# Substitutions in a nanobody against a GIY-YIG domain-containing protein

The target was a bacterial GIY-YIG domain-containing protein: MWHVYILKTKNGKLYTGITKDLTRRMRQHNSGNGGRFTRAFGFKKLLYSEIQPTRSHALKRESQIKTWPRNKKLTLVSKSPHPRKNS

The starting nanobody, numbered sequentially along its chain, was: QVQLVETGGGLVQPGGSLRLSCTASGFTLEYSQMNWVRQAPGKGLEWLSGIFPGGGSTYYADSVKGRFTISRDNAKNTLYLQMNSLQPDDTAVYFCARYLGFTAGTPDIYWGQGTQVTVSS

Structure prediction before any mutation:
């Protein structure tokens, strides 16, 4: 199971990535160990995630999302469901 | 109240076709990641196909690629799985599933009740 995600940086930029372990990856971004983009601009929060059956499918979807203008990414984020917080 | 109701399962001969339906209520299906997942007797879950928001991109597991087609009708708030060239090893309970997001270290997924598909002579 692979995740495709969109996060927001502290300066408001959007970053798209993939991972096998979304919890660990968000911790890496939050601690400055997620790579150059979020180290440079600061991790603020996870905005969107989806699940993919394989790494290959996740890579295709990541590439597709990276071609979108900012407003299309934000529309996806705003219309997507929210997880059920606090049981 | 969110509900997912699968219909269209049944008994079919090898080489046959079925169209499964999953009618959603309590949310707009168009803006959710929707998936078809099956569980064959004595086996784990197999993720077969997904349809995604933002243009309706679709994905298929290699086991069903070319035989199964996922689609949706946003006006009817209904997800479909067209299954062609069915074989006995396609016998399983088929679920539609809504991905809600990721919380507390785990995916949050809402499952339908499932519909049985049996492929047998």
């Amino acid at each position: 199971m692979w995740h495709v995600y969109i996060l927001k940086t502290k300066n408001g930029k959007l970053y798209t990535g993939i991972t096998k372990d979304l919890t660990r990856r968000m911790r890496q971004h939050n601690s400055g160990n997620g790579g150059r983009f979020t180290r440079a601009f600061g991790f603020k929060k996870l905005l969107y995630s989806e699940i993919q059956p394989t790494r290959s499918h996740a890579l295709k979807r990541e590439s597709q999302i990276k071609t979108w203008p900012r407003n299309k990414k934000l529309t996806l984020v705003s219309k997507s469901p929210h997880p059920r917080k606090n049981s | 109240q969110v509900q997912l109701v699968e219909t269209g399962g049944g008994l079919v001969q090898p080489g046959g076709s079925l169209r499964l339906s999953c009618t959603a209520s309590g949310f707009t299906l168009e803006y959710s990641q929707m998936n078809w997942v099956r569980q064959a007797p004595g086996k784990g879950l197999e993720w077969l196909s997904g349809i995604f928001p933002g243009g309706g991109s679709t994905y298929y597991a290699d086991s069903v690629k070319g035989r199964f087609t996922i689609s949706r009708d946003n006006a009817k708030n209904t997800l479909y799985l067209q299954m062609n060239s069915l074989q006995p090893d396609d016998t399983a309970v088929y679920f539609c599933a809504r991905y809600l997001g990721f919380t507390a270290g785990t995916p949050d997924i809402y499952w339908g009740q499932g519909t049985q598909v049996t492929v047998s002579s």

All structures and binding changes came from computational prediction, and none was measured in an experiment.

## G to A at 54, Y to F at 99

The first design changed G to A at position 54 and Y to F at position 99. In CDR2, G54 grazed the target's R61, W68 and K72. In CDR3, Y99 lay against target strand residues S49, E50 and I51 and hydrogen-bonded to S49.

The pair was predicted to be deleterious, and no reliable complex emerged. Phenylalanine lacks the hydroxyl for the S49 bond, although the alanine could also have been responsible.

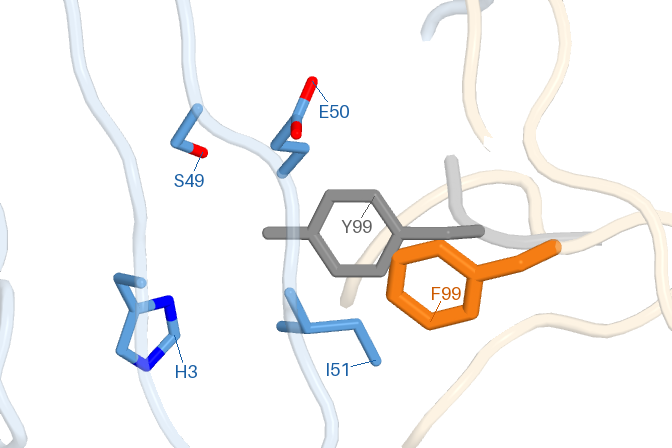
Y to F at position 99, with the old side chain gray, the new one orange, and target H3, S49, E50 and I51 blue. In every panel, a dashed line is a polar contact in that particular model; the discussion ignores those that don't recur across predictions.

## Q to Y at 33, L to M at 100

With the start still serving as parent, next came Q to Y at position 33 and L to M at position 100. Q33 hydrogen-bonded to the backbone of target I51, while L100 rested on target P81 and R84.

This too was predicted to be deleterious, leaving the binder's placement uncertain. A bulky ring may have been unable to reproduce glutamine's bond to the strand.

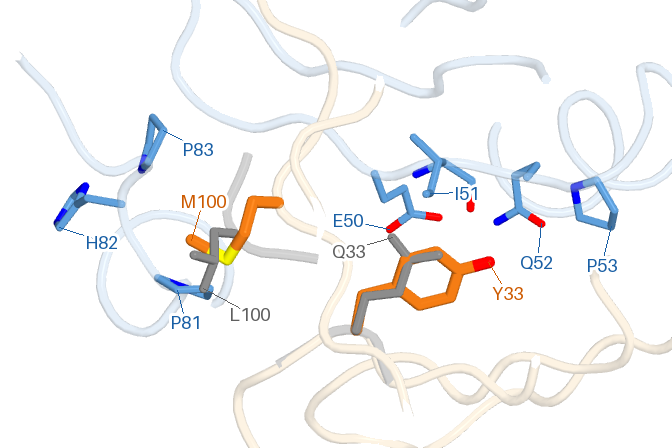
The substituted Y33 and M100, overlaid on the parent's pose, near target I51, Q52 and P81.

## G to A at 54, Y to K at 59

Here G to A at position 54 accompanied Y to K at position 59. G54 only brushed the target, whereas Y59 leaned on its H57.

The effect was predicted to be deleterious, with no dependable binding geometry. Lysine may have been a poor replacement for a ring against histidine, but the alanine again complicated the reading.

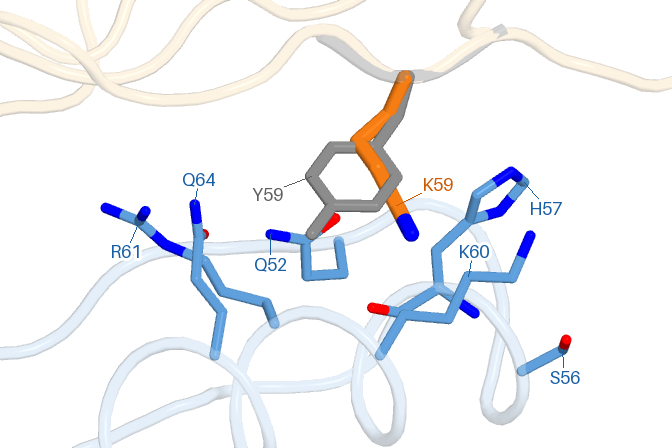
Y to K at position 59, overlaid on the parent's pose, near target H57, K60 and R61.

## S to T at 57, I to V at 109

The next design combined S to T at position 57 with I to V at position 109. S57 hydrogen-bonded to target Q64, and the backbone of I109 to target R84.

The substitutions were predicted to be deleterious, and the binder could not be placed reliably. Both bonds remained chemically possible, so the contacts did not explain the loss.

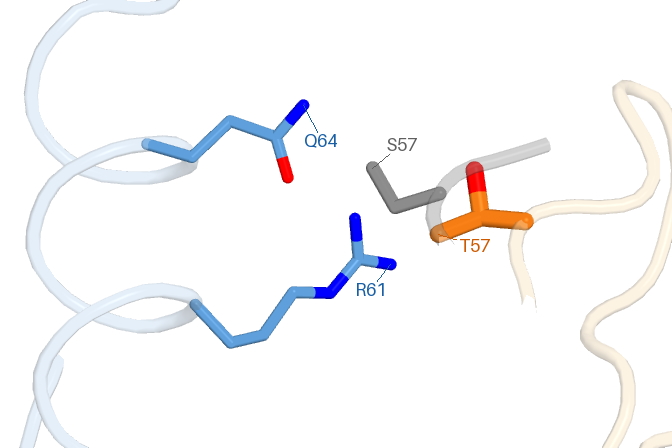
S to T at position 57, with target R61 and Q64.

## F to Y at 52 and 102

Changing F to Y at positions 52 and 102 added a hydroxyl to each ring. F52 sat against the target's E50, Q52 and R61, and F102 against its H3 and L22.

This design was predicted to be beneficial and became the parent. Y52 packed against target E50 and Q52 and hydrogen-bonded to Q52 and the target's I51 backbone. Y102 kept its neighbors and added target T23. Elsewhere, the binder's L100 and D108 lost their packing against target R84, as did T103 against target P83. The new bonds to the strand plausibly outweighed those losses, though neither substitution was tested alone.

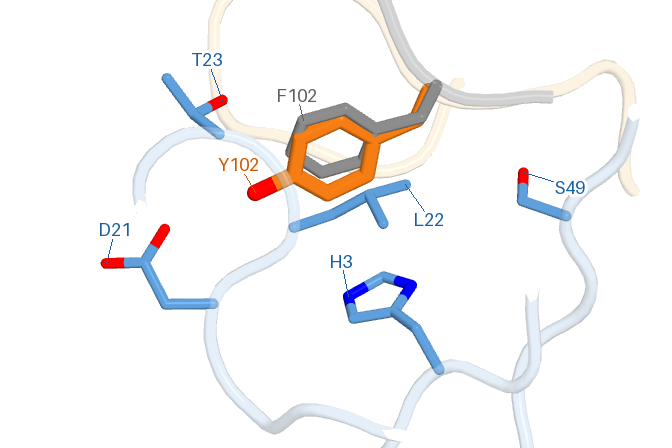
F to Y at position 102, with target H3, L22 and T23.

## Y to L at 52, P to Y at 53

The new parent received Y to L at position 52 and P to Y at position 53. Y52 held the target strand, while the binder's P53 touched target L76 and bonded through its backbone to target R61.

The result was predicted to be strongly deleterious, without a trustworthy complex. Leucine could not supply tyrosine's hydrogen bonds, and losing the rigid proline may have reshaped CDR2.

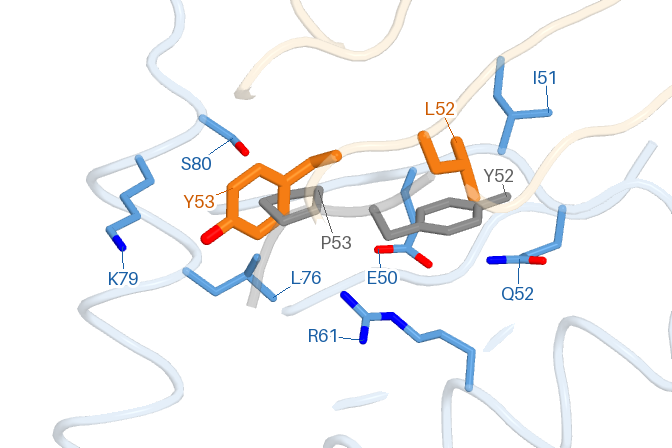
The substituted L52 and Y53, with target I51, Q52, R61 and L76.

## Y to F at 99 and 102

Another design changed Y to F at positions 99 and 102. Y99 bonded to target S49, and Y102 covered target H3, L22 and T23.

Removing both hydroxyls was predicted to be strongly deleterious, and the interface was left unresolved. Losing the S49 bond was the likelier cause, since Y102 had contributed only packing.

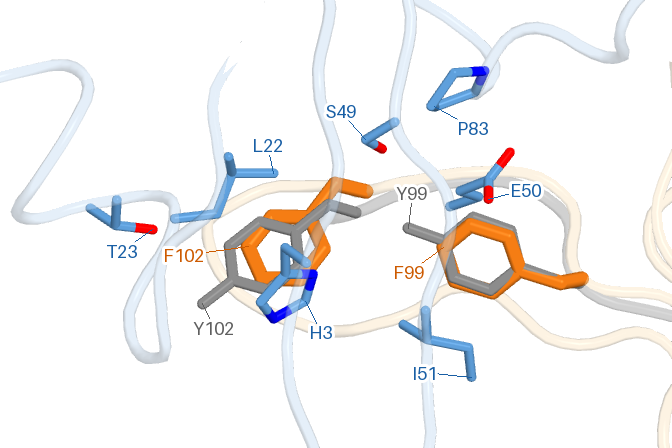
Y to F at positions 99 and 102, with target H3, L22, T23 and S49.

## Y to W at 52, P to Y at 53

Back in CDR2, Y to W at position 52 was paired with P to Y at position 53. Y52 hydrogen-bonded to target I51 and Q52, and the binder's P53 contacted target R61 and L76.

This combination was predicted to be strongly deleterious, with no clear binding mode. Tryptophan is aromatic but larger than tyrosine and lacks its hydroxyl, so it may have fitted the strand poorly. Replacing the proline could equally have been the cause.

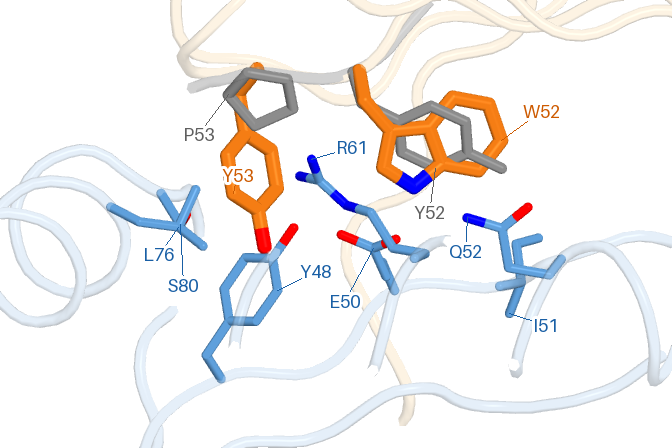
The substituted W52 and Y53, overlaid on the parent's pose, near target E50, Q52, R61 and L76.

## S to A at 32, L to V at 100

Then came S to A at position 32, in CDR1, and L to V at position 100. In this parent, both residues skimmed target P81, and L100 also grazed target H82.

The pair was predicted to be strongly deleterious and yielded no convincing arrangement. Such light contacts did not account for the drop; altered loop shape was one possibility.

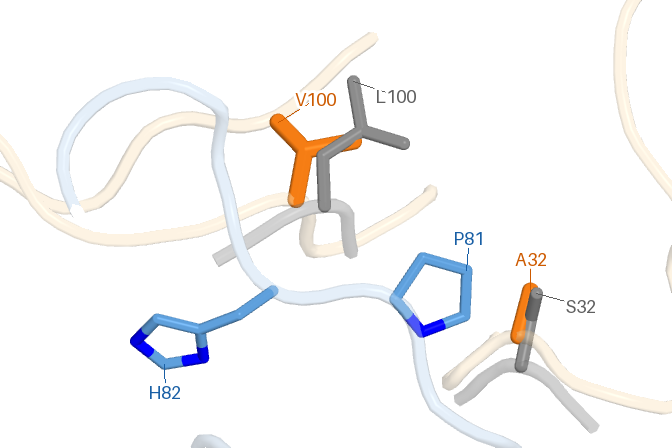
The substituted A32 and V100, with target P81 and H82.

## Y to W at 52, L to Y at 100

Y to W at position 52 returned, this time with L to Y at position 100. Y52 made its two bonds to the target strand, while L100 only just reached target P81 and H82.

The larger side chains were predicted to be strongly deleterious, and the binder's orientation was uncertain. Both tryptophan designs had now lost ground, consistent with a need for the hydroxyl at 52, though each carried a second substitution.

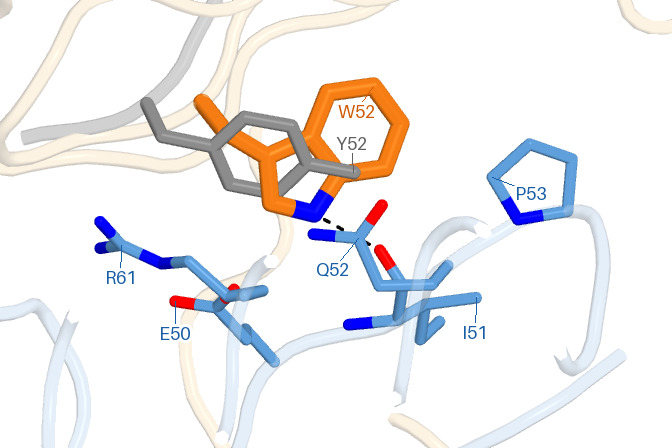
Y to W at position 52, with target E50, I51, Q52 and R61.

## Y to F at 99, L to G at 100

Two CDR3 neighbors changed together: Y to F at position 99 and L to G at position 100. Y99 bonded to target S49, and L100 brushed target P81 and H82.

The design was predicted to be strongly deleterious and gave no credible complex. Glycine may have loosened the loop, but a third loss with F99 pointed toward the missing hydroxyl.

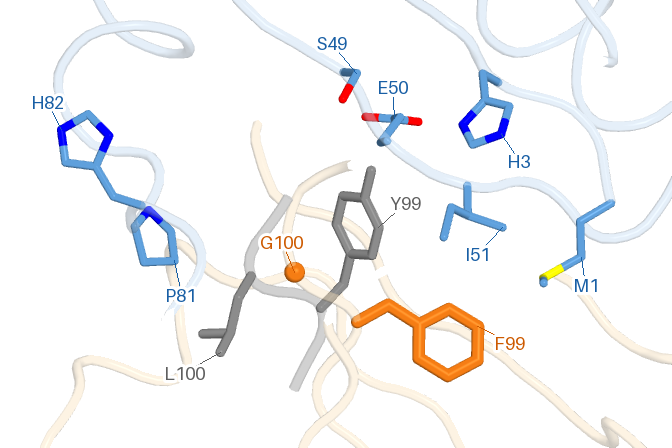
The substituted F99 and G100, with target S49, E50, I51 and P81.

## Y to F at 52, S to T at 57

This design carried Y to F at position 52 and S to T at position 57. Y52 bonded to target I51 and Q52, whereas S57 now made only marginal contact with target R61 and Q64.

Although conservative, the substitutions were predicted to be strongly deleterious, leaving the binding geometry in doubt. Removing the hydroxyl at 52 was a plausible cause, though threonine at 57 had also appeared in an earlier loss.

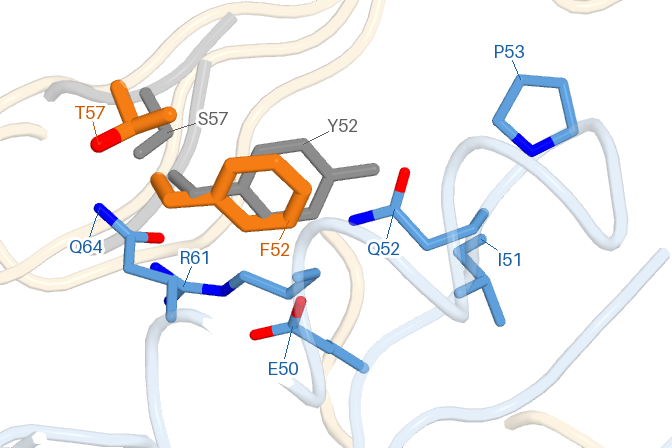
The substituted F52 and T57, with target I51, Q52, R61 and Q64.

## Y to N at 31, Y to F at 102

Next, Y to N at position 31 joined Y to F at position 102. In CDR1, Y31 rested against target K79, while Y102 lay over target H3, L22 and T23.

The pair was predicted to be strongly beneficial, and this design became the parent. N31 still touched target K79, and F102 kept target H3 and L22 but not T23. Along CDR3, L100 regained its packing on target R84, T103 its packing on target P83, and I109 its backbone bond to R84. A better fit to that target loop may have explained the gain, which could not be assigned to either substitution alone.

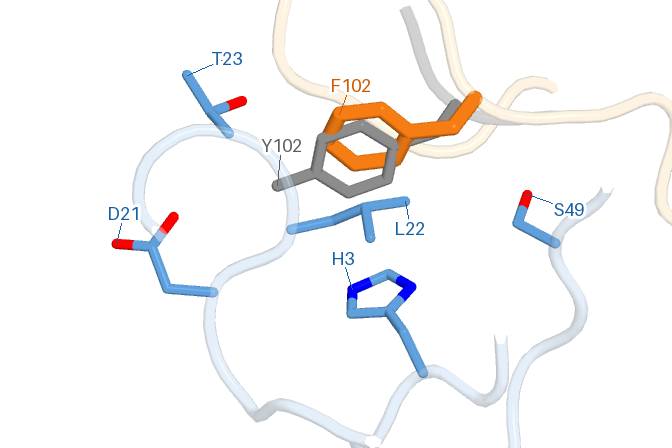
Y to F at position 102, with target H3, L22 and T23.

## N to W at 31, T to L at 103

That parent received N to W at position 31 and T to L at position 103. N31 contacted target K79, and T103 sat on target P83.

These substitutions were predicted to be beneficial, and both were carried forward. W31 spread across T75, L76 and K79 of a target helix, while L103 stayed on target P83. The binder's framework residue W47 gave up target M1 and gained target Q52 and P53, and the G54 backbone formed a hydrogen bond to target K72. Broader coverage of the helix and a more hydrophobic partner for P83 could each have helped.

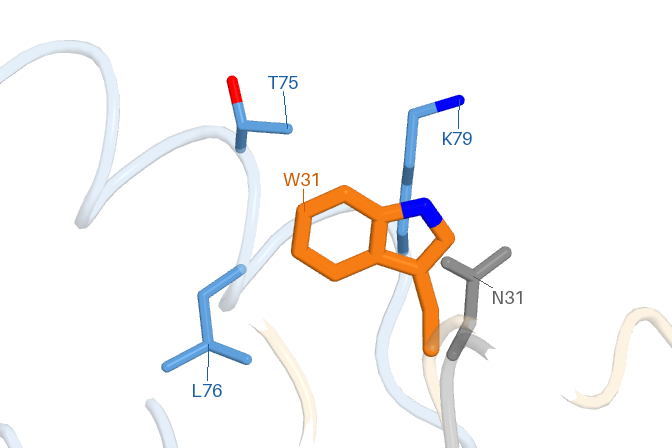
N to W at position 31, with target T75, L76 and K79.

## Y to F at 52, Y to I at 99

On the updated parent, Y to F at position 52 was combined with Y to I at position 99. Both tyrosines hydrogen-bonded to the target strand, Y52 at I51 and Q52, and Y99 at S49.

The effect was predicted to be strongly deleterious, and no interface could be assigned with confidence. Neither new side chain can hydrogen-bond, which probably weakened the modelled hold on the strand.

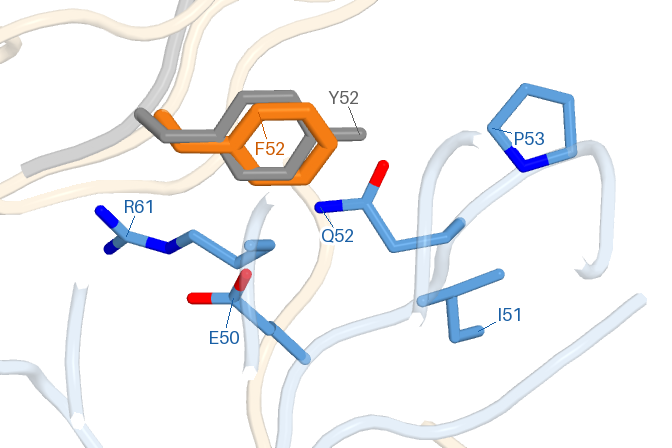
Y to F at position 52, with target E50, I51 and Q52.

## Y to K at 52, G to M at 54

Within CDR2, Y to K at position 52 came with G to M at position 54. Y52 packed against and bonded to the target strand, and the G54 backbone bonded to target K72.

This design was predicted to be strongly deleterious, with no reliable placement. Lysine would have removed the ring and put a positive charge near target R61, while methionine may have been too large for the glycine's site.

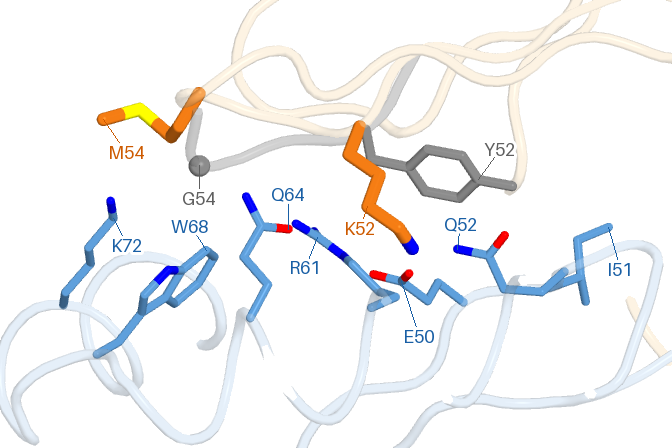
The substituted K52 and M54, overlaid on the parent's pose, near target E50, Q52, R61 and K72.

## The design with W31, Y52 and L103

The best design differed from the start by Y to W at position 31, F to Y at position 52 and T to L at position 103. Together these were predicted to be strongly beneficial, and the interface was modelled with confidence.

Its sequence was: QVQLVETGGGLVQPGGSLRLSCTASGFTLEWSQMNWVRQAPGKGLEWLSGIYPGGGSTYYADSVKGRFTISRDNAKNTLYLQMNSLQPDDTAVYFCARYLGFLAGTPDIYWGQGTQVTVSS

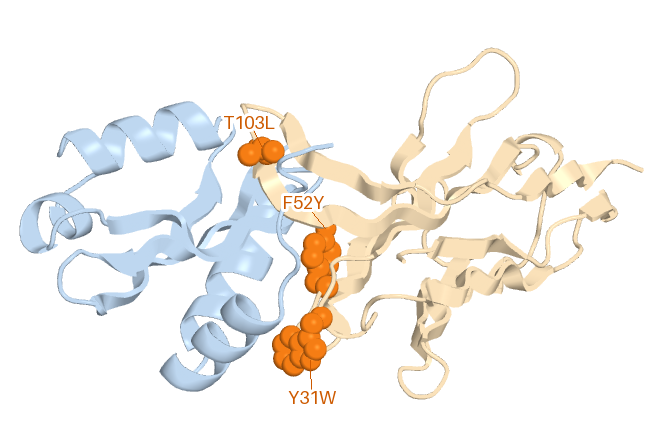
The final complex, with the target pale blue, the binder pale orange, and the side chains that differ from the start as orange spheres.

The predictions favored a binder that met the target strand from S49 to Q52 with both packing and hydrogen bonds: tyrosines at binder positions 52 and 99, and glutamine at 33. Around them, the best design had a broad aromatic at 31 against the target helix, phenylalanine at 102 on target H3 and L22, and the rings of W47 and Y59 against target P53. Leucines at 100 and 103 covered the target loop from P81 to R84, where the binder's D108 supplied a salt bridge and I109 a backbone bond.

The predictions disfavored every design that replaced Y52 or Y99, even with phenylalanine. They also favored leaving the binder's P53, G54, S57 and L100 in place. Because substitutions always came in pairs, these preferences were inferred from recurring patterns and modelled contacts.